Q: An arginine sits in a helix of this bacterial GntR family transcriptional regulator, flanked by proline and leucine. What binder is set against it?

A: A 64-residue minibinder with two helices. Structures and outcomes here are computed rather than measured, with each edit's effect read from a predicted complex.

Target: MAALDSKSVQEIVEIRAALETLALTFAAPRLNAACFERIERALVAGDQAQTMTEWEQANRTFHRELVAPCAMPRLLSMLDDLQLANSRIIFSATRSAGWRPGSSLAHWKIFDALKKREFGKATTLLQAHIRGLERATGTGEADH

Starting binder: DEDIEEGIKILEKGVKELPLIAEEMEENAKNPKDYEKLIKKLDKVLVKMQKALPKLREQLKKEQ

Predicted complex (target, then binder):
Amino acid sequence: MAALDSKSVQEIVEIRAALETLALTFAAPRLNAACFERIERALVAGDQAQTMTEWEQANRTFHRELVAPCAMPRLLSMLDDLQLANSRIIFSATRSAGWRPGSSLAHWKIFDALKKREFGKATTLLQAHIRGLERATGTGEADH
Amino acid sequence: DEDIEEGIKILEKGVKELPLIAEEMEENAKNPKDYEKLIKKLDKVLVKMQKALPKLREQLKKEQ
């Protein structure tokens, strides 16, 4: 079985971070009360997650709902692919190290920045959050 | 294996789709200066995809 090496993981993470923050730039000014309600439900589900599967599902929902208002189907399709690839990497690393909650606070900070209409802060926080995935995923090559 | 092959497929799709995504951005941009900044960021993503593809293809060959 072939796993992505740490440099390849880093490249995919950087590509996702760039594209997802671009999508958020378009989505953020379009977020309405219904959007915030859906995002908050995902955040609460993540906080309440008792399994890695529940957390992963909440995490995917959060990232999808965050950018869905960009209304750019091709960009959203690319992000779905990249998010799924990153989820596989996280799942592999978590199985090796044991599951632990780690990114729920980062998600809430992004949400709070968006509610305050601090869009630059929100994109910076989102970028940093996605890049933190790289540090979690080096278990097969770099971190051991 | 499947992770490397999936990565290659995603990036190959990305290289083809980024010009069309740029068109989506143009249709959704409210400010020409914002569009220019976003297009420059998209160009950097294209370069990253183009650089990553040969690395993934080489890694796949090593697995065979």

Q: In the binder, L20 lies against target R74, N28 touches target F26 and M72 and hydrogen-bonds to R30, and K55 pairs with target E11. Is L20N/N28Q/K55H predicted to be beneficial?

A: Yes, and it becomes the working design. N20 stays on R74, while H55 hydrogen-bonds to E11 and touches target K7. Q28 keeps the R30 bond and adds one to the target's C70 backbone. Glutamine's longer reach may help, but the edits share the credit.

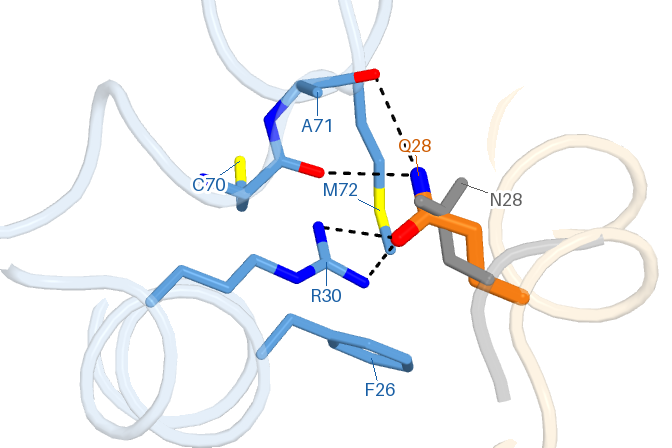
N28Q beside target F26, R30, C70, A71 and M72, with the old side chain gray, the new one orange and target residues blue. Only one of the repeated predictions is pictured each time, with dashes for its possible hydrogen bonds; the description keeps to bonds found in a majority of the models.

Q: E24 hydrogen-bonds to the backbone of target R74 and L75, V45 rests on target L19, and H55 bonds to target E11. Is E24K/V45Y/H55K worth synthesizing for tighter binding?

A: No, it is predicted to bind far worse, with no reliable placement. Lysine cannot accept hydrogen bonds from backbone amides as glutamate can, and tyrosine may crowd L19. H55K merely restores the starting residue.

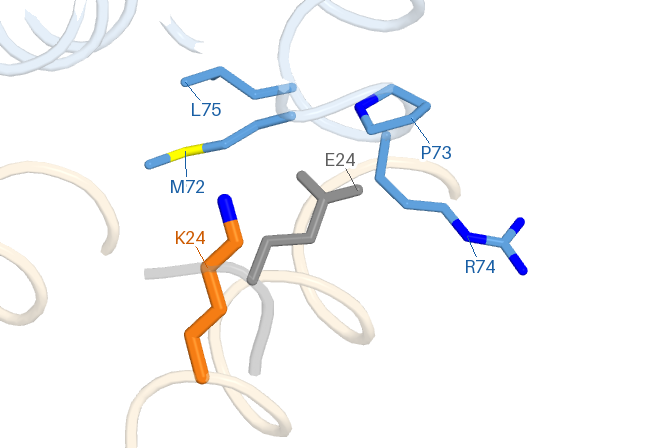
E24K laid onto the earlier pose, near target M72, P73, R74 and L75.

Q: In the second helix, L38 touches target F26, L42 grazes target L19 and L22, and M49 meets target I15 and M78. Is L38F/L42R/M49L tighter or looser?

A: Looser, by prediction. F38 spreads over target L22, T25 and F26, and L49 keeps methionine's partners, but R42 finds no lasting contact. Placing a charge beside leucines may be the cost.

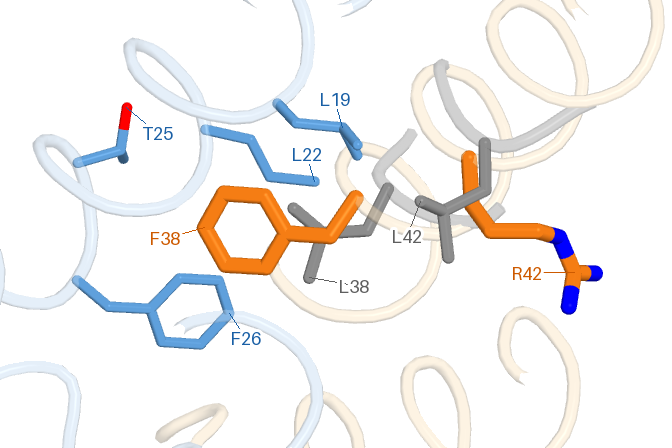
L38F and L42R with target L19, L22, T25 and F26.

Q: M25 nestles against target L22, F26 and M72, and L38 against F26. Does M25I/L38G make a worse binder?

A: No, it is predicted to bind better and becomes the working design. Both new residues only brush the target, while binder I10 gains target L82 and binder K41 gains target A18. Less bulk might let the helices settle, though the contacts give no clear explanation.

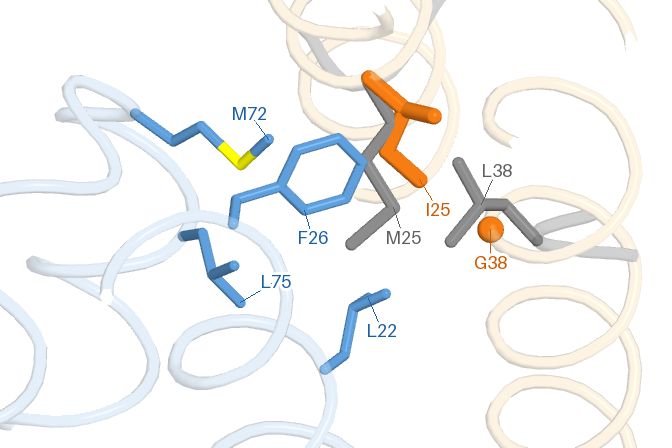
M25I and L38G with target L22, F26, M72 and L75.

Q: I10 sits on target D81 and L82, and E24 bonds to the backbone of target R74 and L75. Does I10A/E24D benefit engagement?

A: No, the prediction is strongly detrimental, and the binder's position becomes uncertain. Aspartate keeps the charge but may fall short of the backbone, while alanine offers L82 less hydrophobic surface.

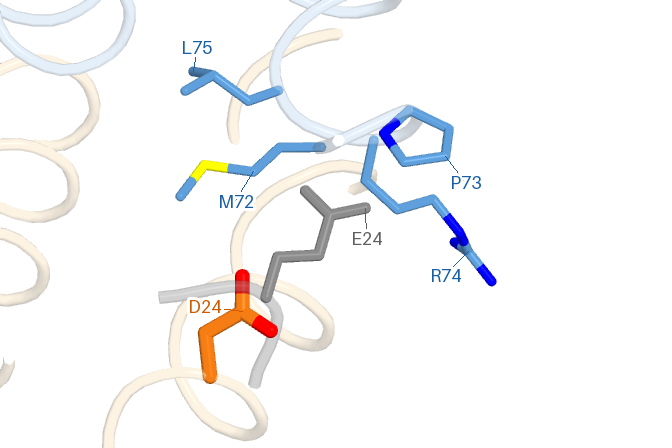
E24D on the earlier pose, beside target M72, P73, R74 and L75.

Q: E2 has no consistent partner, and M49 touches target I15 and M78. Is E2M/M49I worth making?

A: Probably not; predicted binding looks unchanged. M2 reaches target L4, A85 and R88, while I49 keeps I15 but loses M78. These shifts may cancel, or both may matter little.

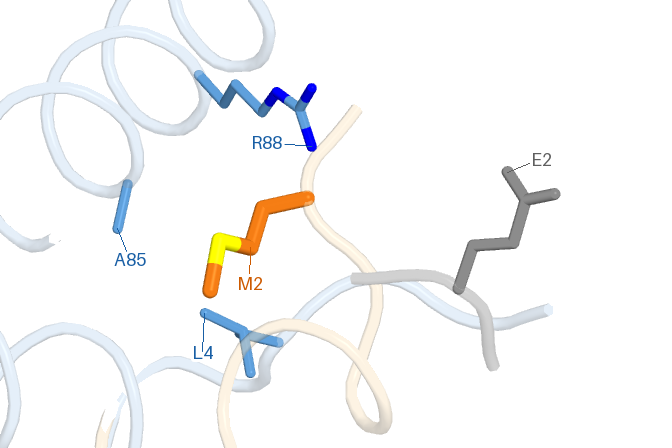
E2M near target L4, A85 and R88, with the old binder laid onto the new pose.

Q: D1 and A29 are loop residues, the former skimming target M1 and A2, the latter target F26. Is D1N/A29H tighter or looser?

A: Much looser in the prediction, with no dependable pose. Such faint contacts do not explain it; histidine may fit poorly in the turn between the binder's helices.

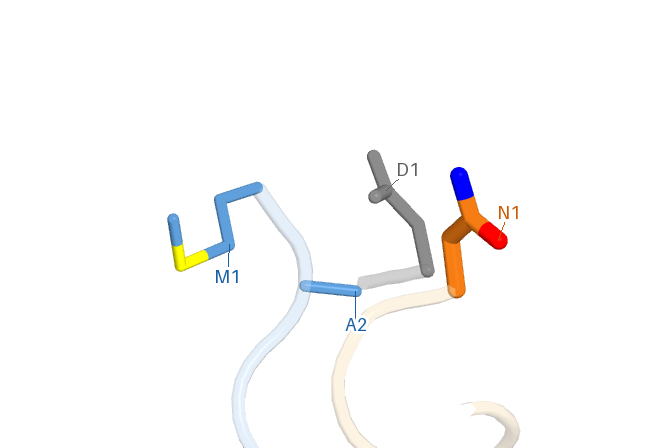
D1N overlaid on the earlier pose, by target M1 and A2.

Q: I21 contacts target R74 and L75, E24 bonds to their backbone, and K41 lies along target A18 and L22, bonding to T21. Is I21L/E24Y/K41P a worse binder?

A: Yes, far worse as modelled, and it cannot be placed with confidence. Tyrosine removes the carboxylate, and proline tends to disrupt a helix. Either could suffice, so I21L cannot be judged.

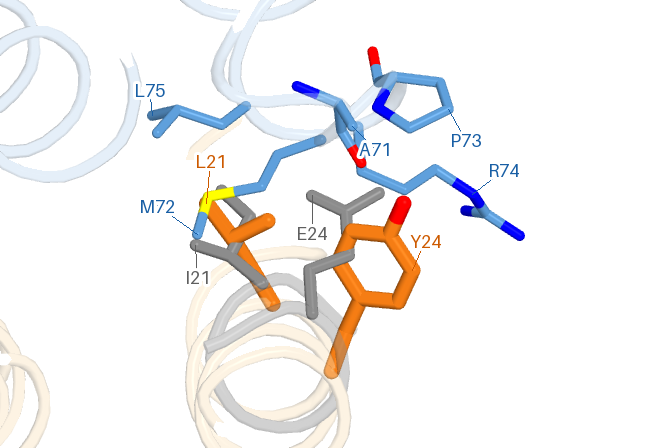
E24Y and I21L on the earlier pose, with target A71, M72, P73, R74 and L75.

Q: E2 is largely free, E6 grazes target R88, and K13 forms a salt bridge with target D81. Is E2D/E6V/K13Y beneficial?

A: No, it is predicted to be inconsequential. D2 touches target M1, V6 leans on R88, and Y13 gives up the bridge. Binder D3 now pairs with R88, which may compensate.

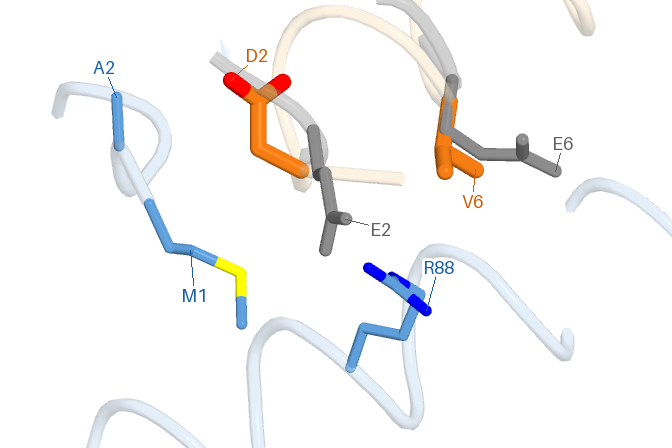
E2D and E6V with target M1, A2 and R88.

Q: Late in the second helix, A52 touches target E11, L56 skims target L4 and S8, and E63 touches target A2. Is A52H/L56H/E63F worth synthesizing?

A: No, it is expected to bind far worse, and it docks differently. H52 loses steady contact, H56 meets target E11 and I12, and F63 meets target L4 and D5. The rings may not fit the earlier arrangement.

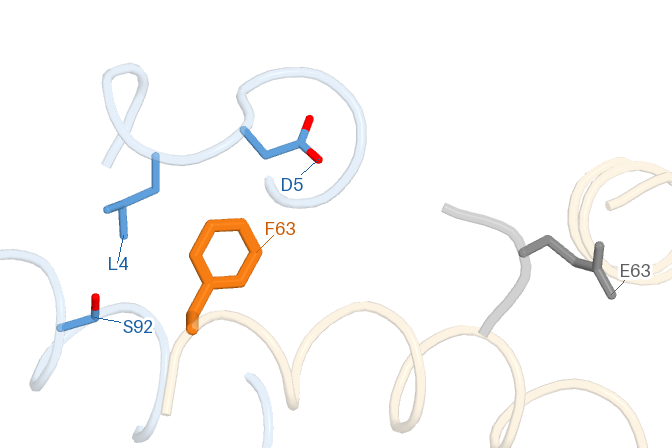
E63F near target L4, D5 and S92, with the old binder laid onto the new pose.

Q: E6 brushes target R88, and K48 lies across target E14 and I15. Is E6M/K48M tighter or looser?

A: Neither; predicted affinity matches the working design. M6 touches target L84, A85 and R88, and M48 keeps lysine's partners. That suggests position 48 serves more through its carbon chain than its charge.

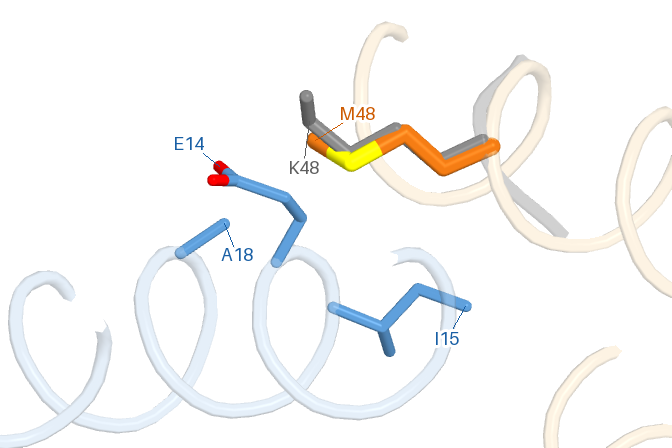
K48M beside target E14, I15 and A18.

Q: M49 meets target I15 and M78, while H55 hydrogen-bonds to target D5, S8 and E11. Does M49I/H55E bind worse?

A: No, about the same in the model. I49 again loses M78. E55 makes a salt bridge with target K7 but sits near the like-charged E11, so attraction and repulsion may balance.

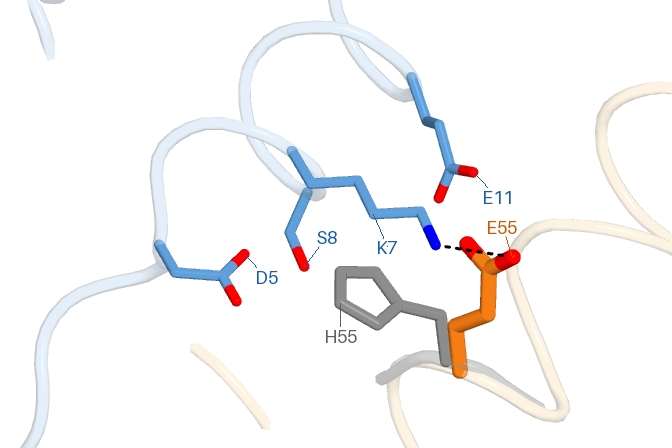
H55E among target D5, K7, S8 and E11.

Q: K41 bonds to target T21, and Q59 bonds to target S8 and the backbone of target A3. Is K41R/Q59L beneficial?

A: No, it is predicted to be severely detrimental, leaving the pose unresolved. Leucine's side chain cannot make glutamine's hydrogen bonds, a plausible cause, though the bulkier arginine may contribute.

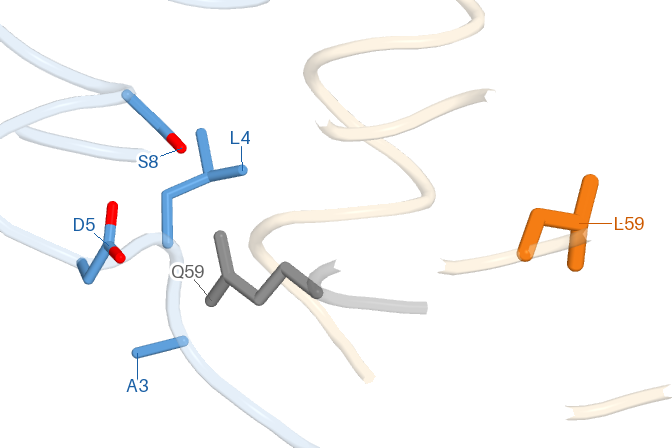
Q59L superposed on the earlier pose, near target A3, L4, D5 and S8.

Q: E17 forms a salt bridge with target R74, A29 grazes target F26, and V45 rests on target L19. Is E17D/A29D/V45L worth making?

A: No, predicted binding is far worse, with no trustworthy placement. Aspartate may be too short for R74 and leucine too large against L19. A second poor variant with a larger residue at 29 also casts suspicion on that turn.

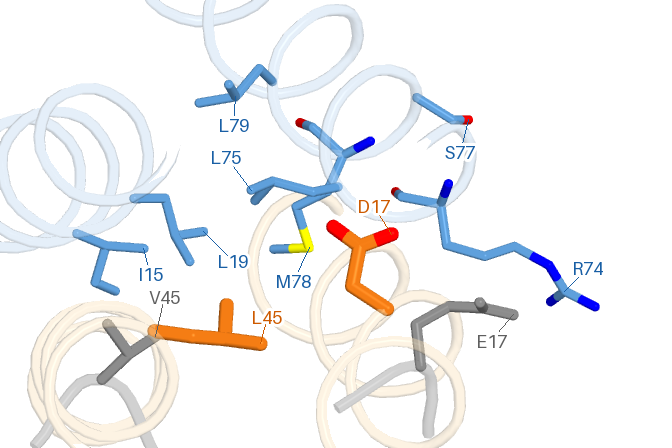
V45L and E17D on the earlier pose, with target I15, L19, R74, L75, S77, M78 and L79.

Q: D34 just reaches target F26, and A52 touches target E11. Is D34V/A52R tighter or looser?

A: Neither, according to the prediction. V34 settles on F26, and R52 reaches target K7 and bonds to S8, but binder L11 loses target I15. Position 52 evidently has room for a long, flexible side chain.

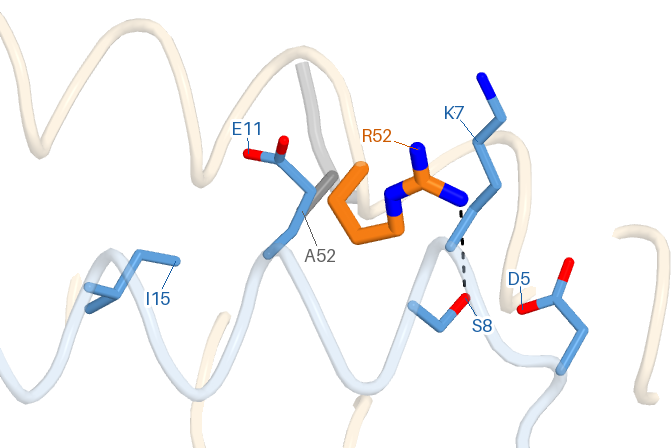
A52R with target D5, K7, S8, E11 and I15.

Q: K13 pairs with target D81, Q28 bonds to target R30 and the A71 backbone, and K48 covers target E14 and I15. Is K13A/Q28L/K48A a worse binder?

A: Yes, far worse by prediction. A13 loses D81, A48 keeps only I15, and L28 touches F26, A71 and M72 without hydrogen bonds. Since an earlier variant tolerated losing the K13 bridge, suspicion falls more on Q28L and the shortening at 48.

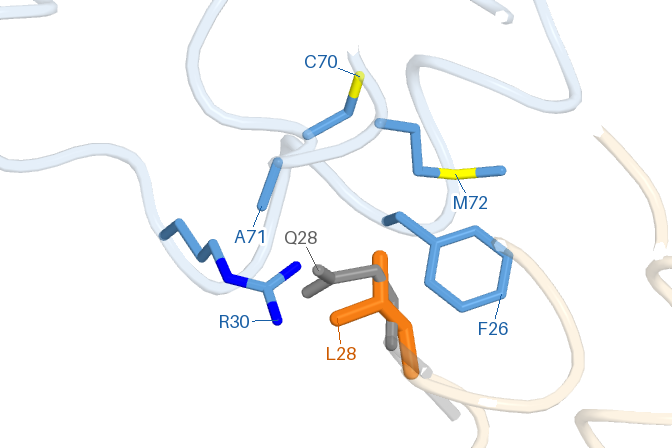
Q28L with target F26, R30, C70, A71 and M72.

Q: Which design comes out best overall?

A: The one carrying L20N/M25I/N28Q/L38G/K55H, predicted to bind better than the start through a confidently modelled interface.

Final binder: DEDIEEGIKILEKGVKELPNIAEEIEEQAKNPKDYEKGIKKLDKVLVKMQKALPHLREQLKKEQ

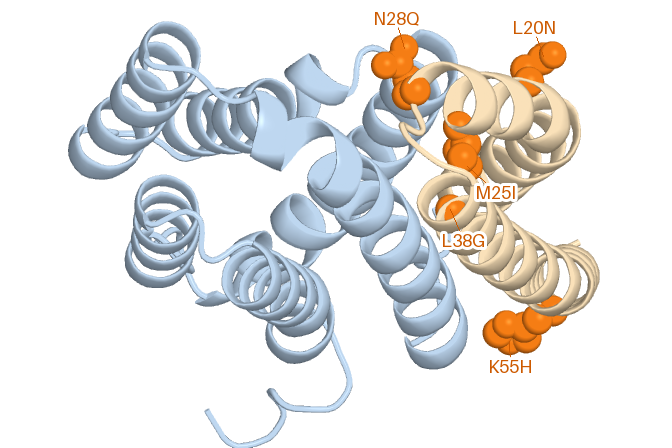
The whole final complex, target pale blue and binder pale orange, with side chains that differ from the start as orange spheres.

Q: What does this target want from a binder?

A: The predictions favor full-length polar side chains that reach its backbone: binder E24 at target R74 and L75, Q28 at target A71 and R30, and Q59 at target A3 and S8. Binder E17 supplies a counter-charge for R74. Hydrophobic support comes from binder I10 on target L82, I21 on L75, V45 on L19, and a long chain at 48 beside I15. Binder positions 2, 6 and 55 look more forgiving, and extra contacts at the edges bring no predicted gain.

Because edits came in groups, individual roles remain inferences. The predictions favor keeping modest bulk at binder 25 and 38 near target F26, and avoiding replacement of E24, leucine at 28 or 59, larger residues at 29 or 45, arginine at 42, and proline within a helix.